Designing a minibinder against a DUF3316 domain protein from Photobacterium

Good afternoon. Our target was a DUF3316 domain-containing protein from Photobacterium, possibly just one domain of it. Every structure and every statement about binding here came from computation, not from an experiment, so whether any of these designs really binds is unknown.

The target chain: MMIKLLSAVVLAGMSLSVQAFSWTSYQDTRHFTAAAGSDKAQVTQQGVSLSKTIQTATPRQLKRSLGIYDHGLRSRSVNVSQTQLVVQEFFTQSGTPQYQAIVKVSYNYDVQNRSRD

The starting binder, 73 residues folded as three helices: SEEEVEELIEELEDLLFVIFIQAQQAFAEVSVATLQSRGYSDEEAEAIVARVRRAREEFERAYERLKALLRSQ

Backbone model:
Amino acid sequence: MMIKLLSAVVLAGMSLSVQAFSWTSYQDTRHFTAAAGSDKAQVTQQGVSLSKTIQTATPRQLKRSLGIYDHGLRSRSVNVSQTQLVVQEFFTQSGTPQYQAIVKVSYNYDVQNRSRD
Amino acid sequence: SEEEVEELIEELEDLLFVIFIQAQQAFAEVSVATLQSRGYSDEEAEAIVARVRRAREEFERAYERLKALLRSQ
Repeated sequence: MMIKLLSAVVLAGMSLSVQAFSWTSYQDTRHFTAAAGSDKAQVTQQGVSLSKTIQTATPRQLKRSLGIYDHGLRSRSVNVSQTQLVVQEFFTQSGTPQYQAIVKVSYNYDVQNRSRD
Repeated sequence: SEEEVEELIEELEDLLFVIFIQAQQAFAEVSVATLQSRGYSDEEAEAIVARVRRAREEFERAYERLKALLRSQ
């Protein structure tokens, strides 16, 4: 009785430990307003510059800038799959054009699958 | 130790990167259209935007200088 009970507990504990090291992958998108102003070429270039800056970021820089605070996050898994630049035109009440550049960042990260958090 | 200094420099570079990203968003949110919707005249809004643009340019220069300093270590 007691030896069989101890064996079942050990096997169950070992099984749970193996399961606790698996990961779930997430994909999400975040927007950054990169620039605004009256000069479309300048606004567009500032958007391109921010997009390139984000694409060269380290996983730690991405984690912090994207605000990824999940418990069990695998920090080195944070990566950018693509960026998109959107330049929008707005008009003031006087009809003067204004521009805004938005960088849309698509990114991935892995979180450890642990049920007891 | 030299290893501890290198780790601190990396932390400072990562912090500086986050500050840069957040500052760019804050600067970009100040626009003539946004200020007009809050009741500023065209003239007032343009003056504020010009001051914010100058502040952004000064920040970007300081950011590049700090980056260069950290990399020189």

The binder laid helix 1 along the target. Near its beginning, E10 and D14 formed salt bridges with the target's R60, and E11 formed one with R64; D14 also hydrogen-bonded to Q61. Further along, F17 packed against T53, A57 and Q61, V18 against R64, and I21 and Q25 against F32. A28, near the helix's end, sat on T33 and A35, on a target strand. From helix 3, R56 hydrogen-bonded to the backbone of A34. So the site had a positively charged helical stretch at one end and a strand edge at the other.

Each trial changed the running best, meaning the best design so far. Try guessing each outcome before I give it.

1. Trial 1 made one substitution in the starting design, F17L. This helix 1 position had its phenylalanine ring against the target's T53, A57 and Q61, and leucine is smaller and not aromatic. The variant was expected to be a far weaker binder, and the start remained the running best. The model found no trustworthy placement for the variant, so there were no new contacts to read and the cause stayed open.

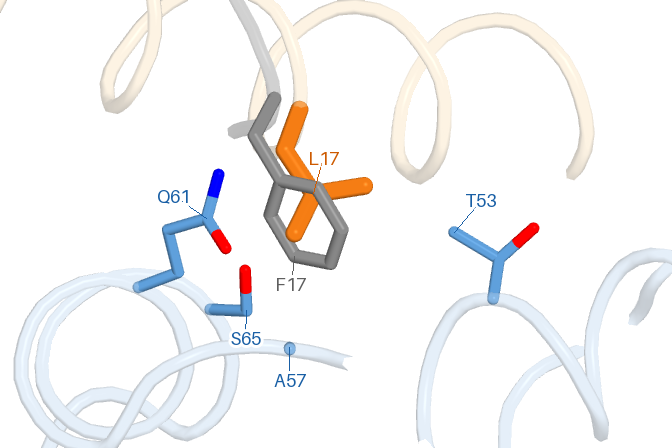
Close-up of F17L, with the old side chain in gray, the new one in orange and the target's T53, A57, Q61 and S65 in blue. Here and below, any dashes link polar atoms that lie close in one sampled model; only those that persist from model to model count as bonds in the text.

2. Trial 2 was A28V, near the end of helix 1, where the small alanine rested on the target's T33 and A35. Predicted binding was weaker, and the substitution was dropped. V28 still touched T33 and A35, and the binder's Q25 even gained a hydrogen bond to the backbone of T33. The contacts therefore don't explain the loss; perhaps the bulkier valine was a poorer fit in a tight spot.

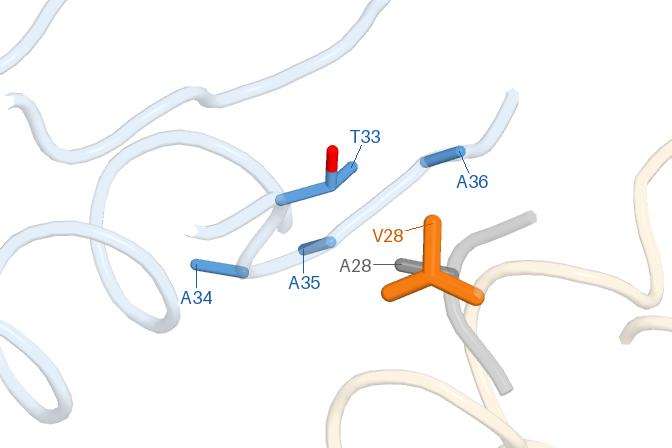
Close-up of A28V beside the target's T33, A34, A35 and A36.

3. Trial 3 was D14Y, again on helix 1. The aspartate had a salt bridge with the target's R60 and both a hydrogen bond and packing with Q61. Tyrosine is larger, aromatic and uncharged. Affinity was expected to be reduced, so D14 stayed. Y14 did lie against R60, Q61 and R64, but the salt bridge was gone, and so was the one between the binder's E11 and R64. The likely reason is lost negative charge beside two arginines.

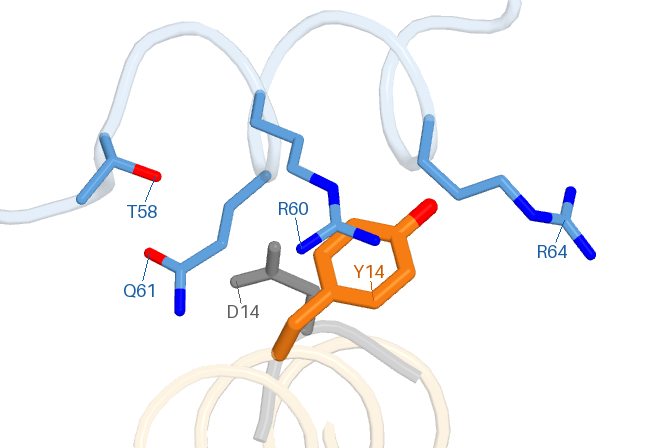
Close-up of D14Y beside the target's T58, R60, Q61 and R64.

4. Trial 4 combined three substitutions: V18I, I21P and R56K. V18 packed on the target's R64 and I21 on F32, both from helix 1, while R56 on helix 3 hydrogen-bonded to the backbone of A34. The triple variant scored far below the running best, which was kept. No reliable complex emerged, so no new contacts could be assigned. Proline in mid-helix is a plausible culprit, since it tends to disrupt helices, but the three changes were never separated.

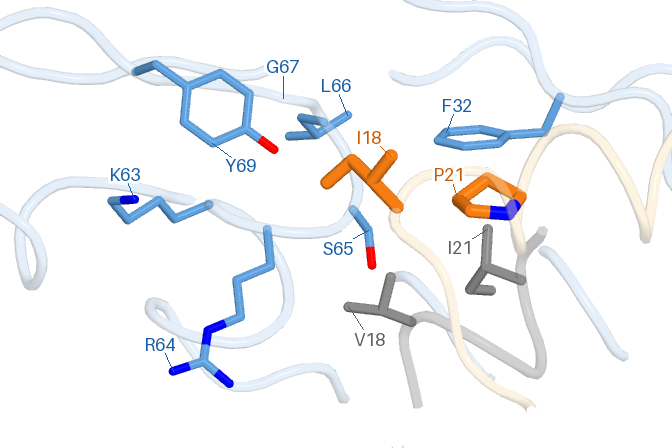
Close-up of V18I and I21P, with the variant laid onto the earlier design's pose, near the target's F32, R64 and S65.

5. Trial 5 also made three substitutions: I21V, A33L and E58A. I21 packed on the target's F32; A33 on helix 2 and E58 on helix 3 had no steady target contact. Predicted binding was improved, and all three changes were carried forward. V21 kept its contact with F32, L33 now packed on F90, T92 and Q98, and A58 still touched nothing. The binder's D14 also gained a salt bridge with R64. New greasy contact from L33 may have helped, though the trial can't credit any one change.

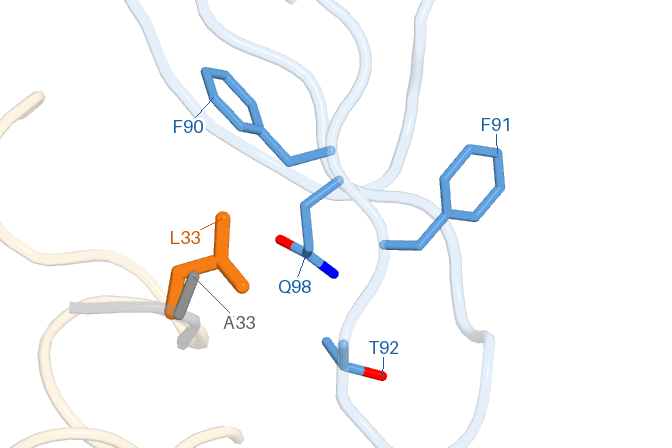
Close-up of A33L beside the target's F90, F91, T92 and Q98.

6. Trial 6 put D14Q, F17L and R56T into the new running best. D14 now had salt bridges with the target's R60 and R64 and a hydrogen bond to Q61. F17 packed on T53, A57 and Q61, and R56 only grazed Q42 and Q46. The combination was expected to be a much weaker binder and was discarded. The model again gave no dependable placement. Losing the charge at 14 could have contributed, but F17L was present too, and it had already done badly alone.

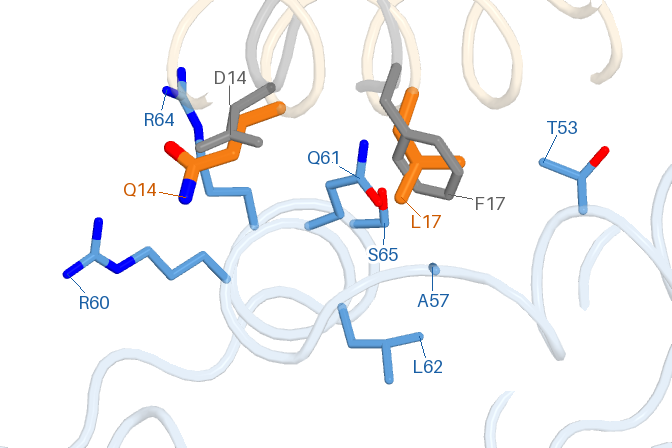
Close-up of D14Q and F17L near the target's T53, A57, R60, Q61 and R64.

7. Trial 7 was D42E, at the start of helix 3. The aspartate made only slight contact with the target's S94. Glutamate keeps the negative charge and adds length. This variant scored above the running best and replaced it. E42 hydrogen-bonded to T92, S94 and T96 and packed on T92, although the binder's Q36 lost its own packing on T92. The extra reach of glutamate probably accounts for the gain.

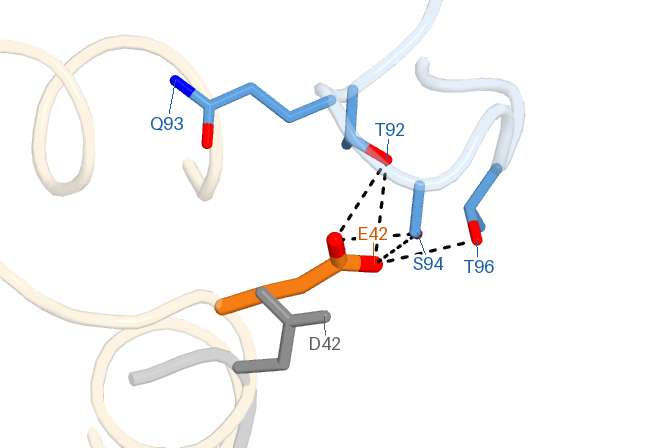
Close-up of D42E beside the target's T92, Q93, S94 and T96.

8. Trial 8 tested D14Q by itself. In the running best, D14 had salt bridges with the target's R60 and R64 and packed on Q61 and R64. Glutamine is polar but neutral. Predicted binding was greatly reduced, and D14 stayed in place. Q14 still packed on R60, Q61 and R64, so touch was preserved while the salt bridges vanished. That points to charge as the likely reason, in keeping with D14Y.

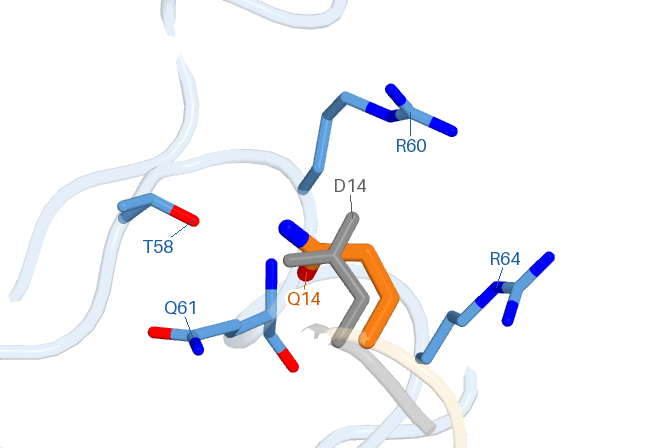
Close-up of D14Q beside the target's T58, R60, Q61 and R64.

9. Trial 9 combined L33E, E42D and Q73A. L33 packed on the target's F90, T92 and Q98; E42 hydrogen-bonded to T92, S94 and T96; Q73, in the loose tail, touched nothing. The result was expected to be a far weaker binder, and none of it was kept. E33 made no steady contact, D42 fell back to brushing S94, and A73 remained idle. A charged side chain probably suits the spot by F90 poorly, but shortening E42 undid an earlier gain as well, so the blame is shared.

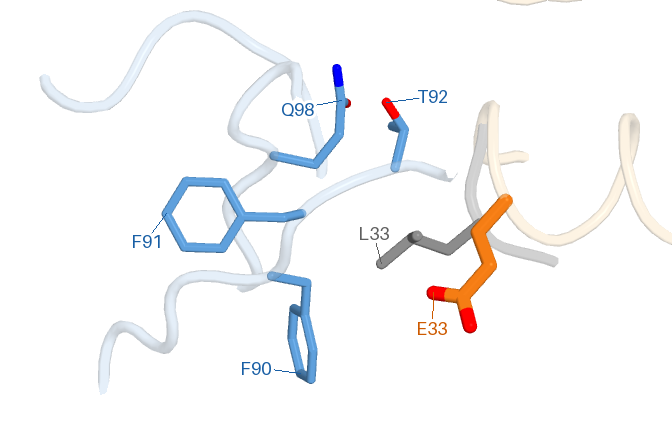
Close-up of L33E beside the target's F90, F91, T92 and Q98.

10. Trial 10 paired F17Y with Q24L, both on helix 1. F17 packed on the target's T53, A57 and Q61, and Q24 lightly touched T33 and A34. Predicted binding was essentially unchanged, so the running best stood. Y17 kept all the old contacts and added packing and a hydrogen bond with S65, while L24 added a light touch on L50. These extra contacts brought no predicted benefit, and the contacts don't say why.

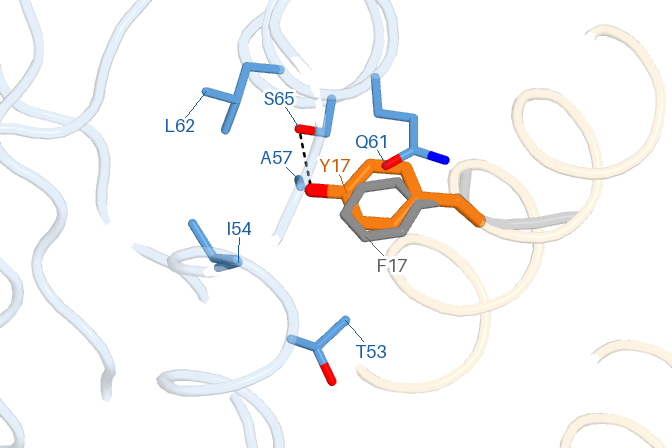
Close-up of F17Y beside the target's T53, A57, Q61 and S65.

11. Trial 11 paired F17V with R53Q. F17 had the same three contacts as before, and R53 on helix 3 barely met the target's Q42. Predicted binding was stronger, and both substitutions were carried forward. V17 packed only on Q61, but the binder's F20 and V21 now reached L50, and A28 reached A34. Q53 hydrogen-bonded to Q46, while L33 lost Q98. The polar match between Q53 and Q46 may have helped. Why valine was tolerated at 17 when leucine was not, the contacts don't show.

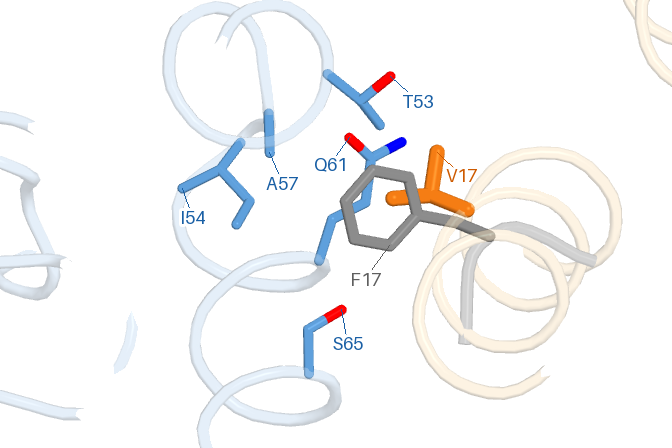
Close-up of F17V beside the target's T53, A57, Q61 and S65.

12. Trial 12 combined Q25I, V32T and Q53Y. Q25 packed on the target's F32, V32 on helix 2 packed on Q98, and Q53 hydrogen-bonded to Q46. The trio was expected to reduce affinity sharply, and the running best held. I25 still packed on F32 and T32 on Q98, but Y53 packed on Q42 in place of the bond to Q46. That lost hydrogen bond is the clearest change, though it can't be singled out as the cause.

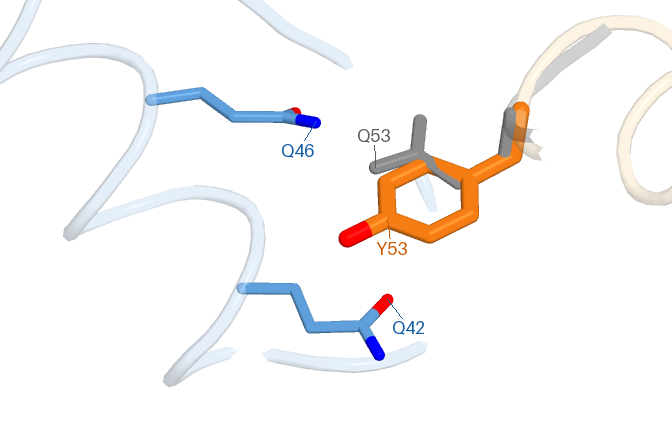
Close-up of Q53Y beside the target's Q42 and Q46.

13. Trial 13 combined V21I, V32T and L33F. V21 packed on the target's F32, L50 and S65, V32 on Q98, and L33 on F90 and T92. Predicted binding was reduced, and the changes were set aside. I21 exchanged S65 for T53, T32 scarcely met Q98, and F33 lost steady contact altogether. The binder's Q53 and R56 also lost hydrogen bonds to Q46. The larger phenylalanine may have fitted badly at 33, but three changes were mixed here.

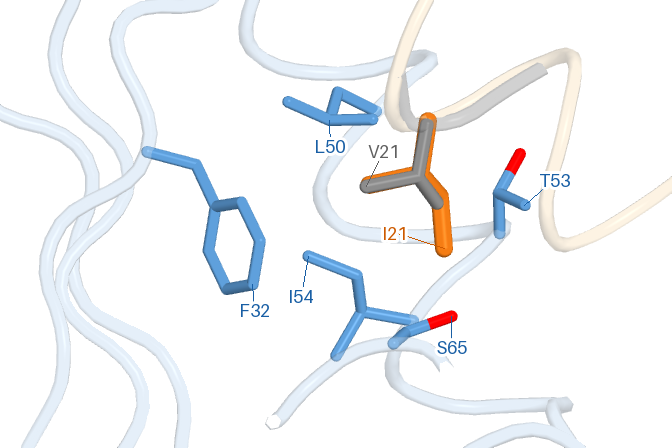
Close-up of V21I beside the target's F32, L50, T53 and S65.

14. Trial 14 was Q36E on helix 2, where the glutamine lightly touched the target's T92. The variant scored about level with the running best, so Q36 remained. E36 packed on T92 and Q93 and hydrogen-bonded to the backbone of Q93, and L33 regained Q98. Against that, A28 lost A34 and R56 lost its hydrogen bond to Q46. Gains and losses may simply have offset each other.

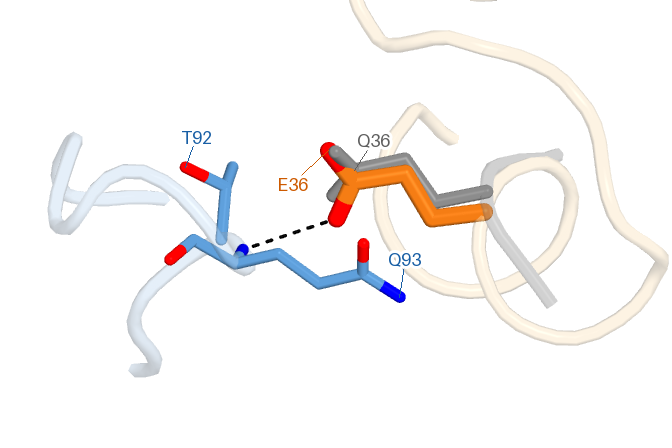
Close-up of Q36E beside the target's T92 and Q93.

15. Trial 15 was E42I. The glutamate hydrogen-bonded to the target's T92, S94 and T96 and packed on T92; isoleucine is greasy and cannot hydrogen-bond through its side chain. It was expected to be a weaker binder, and E42 was retained. I42 had no steady target contact. L33 picked up Q98, but A28 lost A34 and E57 lost a hydrogen bond to Q42. The missing polar group at 42 is the likely reason.

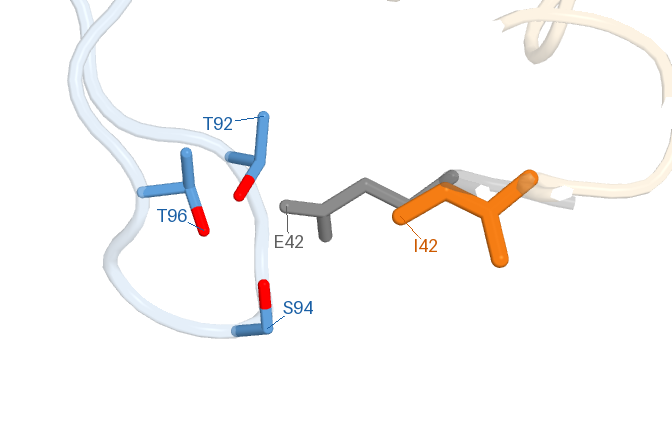
Close-up of E42I beside the target's T92, S94 and T96.

16. Trial 16 was Q24A on helix 1. The glutamine only skimmed the target's T33 and A34, and alanine is smaller and nonpolar. Affinity was expected to be enhanced, and the substitution was accepted. A24 packed on L50, and the binder's F20 added packing on S49, while R56 gave up its hydrogen bond to Q46. A small nonpolar side chain probably suits the ground beside L50.

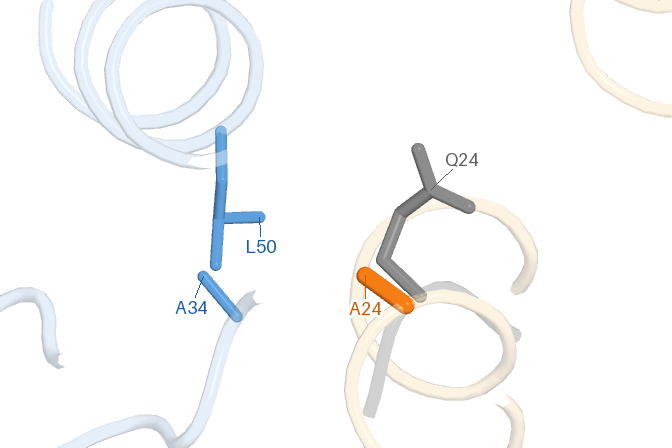
Close-up of Q24A beside the target's A34 and L50.

That was the last trial, and its variant was the overall best, expected to be a far stronger binder than the start. It carried F17V, I21V, Q24A, A33L, D42E, R53Q and E58A.

The final binder: SEEEVEELIEELEDLLVVIFVQAAQAFAEVSVLTLQSRGYSEEEAEAIVARVQRAREAFERAYERLKALLRSQ

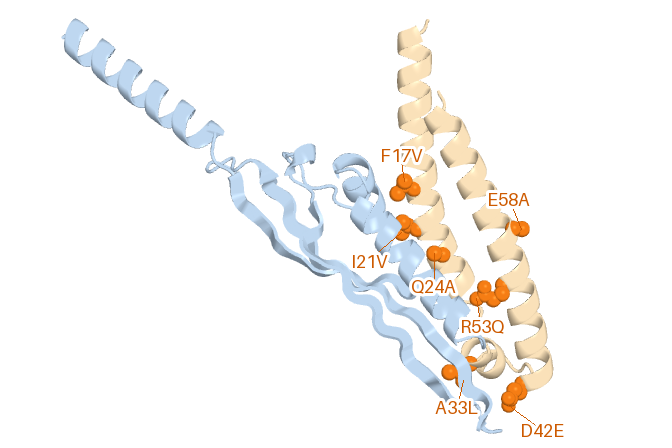
The whole final complex, with the target in pale blue, the binder in pale orange and the side chains that differ from the start as orange spheres.

So what does this target want from a binder? The predictions favor negative charge facing R60 and R64. At 14, both neutral replacements tested alone lost ground, even while touching the same residues. E10 and E11 form similar salt bridges but were never varied.

Along the middle of helix 1, they favor modest nonpolar side chains near L50 and F32: V21, A24 and, with less certainty, V17. Leucine at 17 fared badly twice, once alone, for no visible reason. At 28, by the strand, alanine did better than valine.

On helix 2, L33 beside F90 looks favorable, while glutamate and phenylalanine there appeared only in losing combinations. V32T also appeared only in losing company. Position 36 seems forgiving.

On helix 3, the predictions favor glutamate at 42, long enough and polar enough to reach T92, S94 and T96; isoleucine alone was worse. Glutamine at 53, facing Q46, and arginine at 56, facing the backbone of A34, are sensible to keep, though their replacements were only tested in groups.

What to avoid, then, is neutralizing position 14, adding bulk at 28, losing the polar reach at 42, and, more tentatively, placing proline within helix 1. And added contacts alone did not guarantee a better prediction.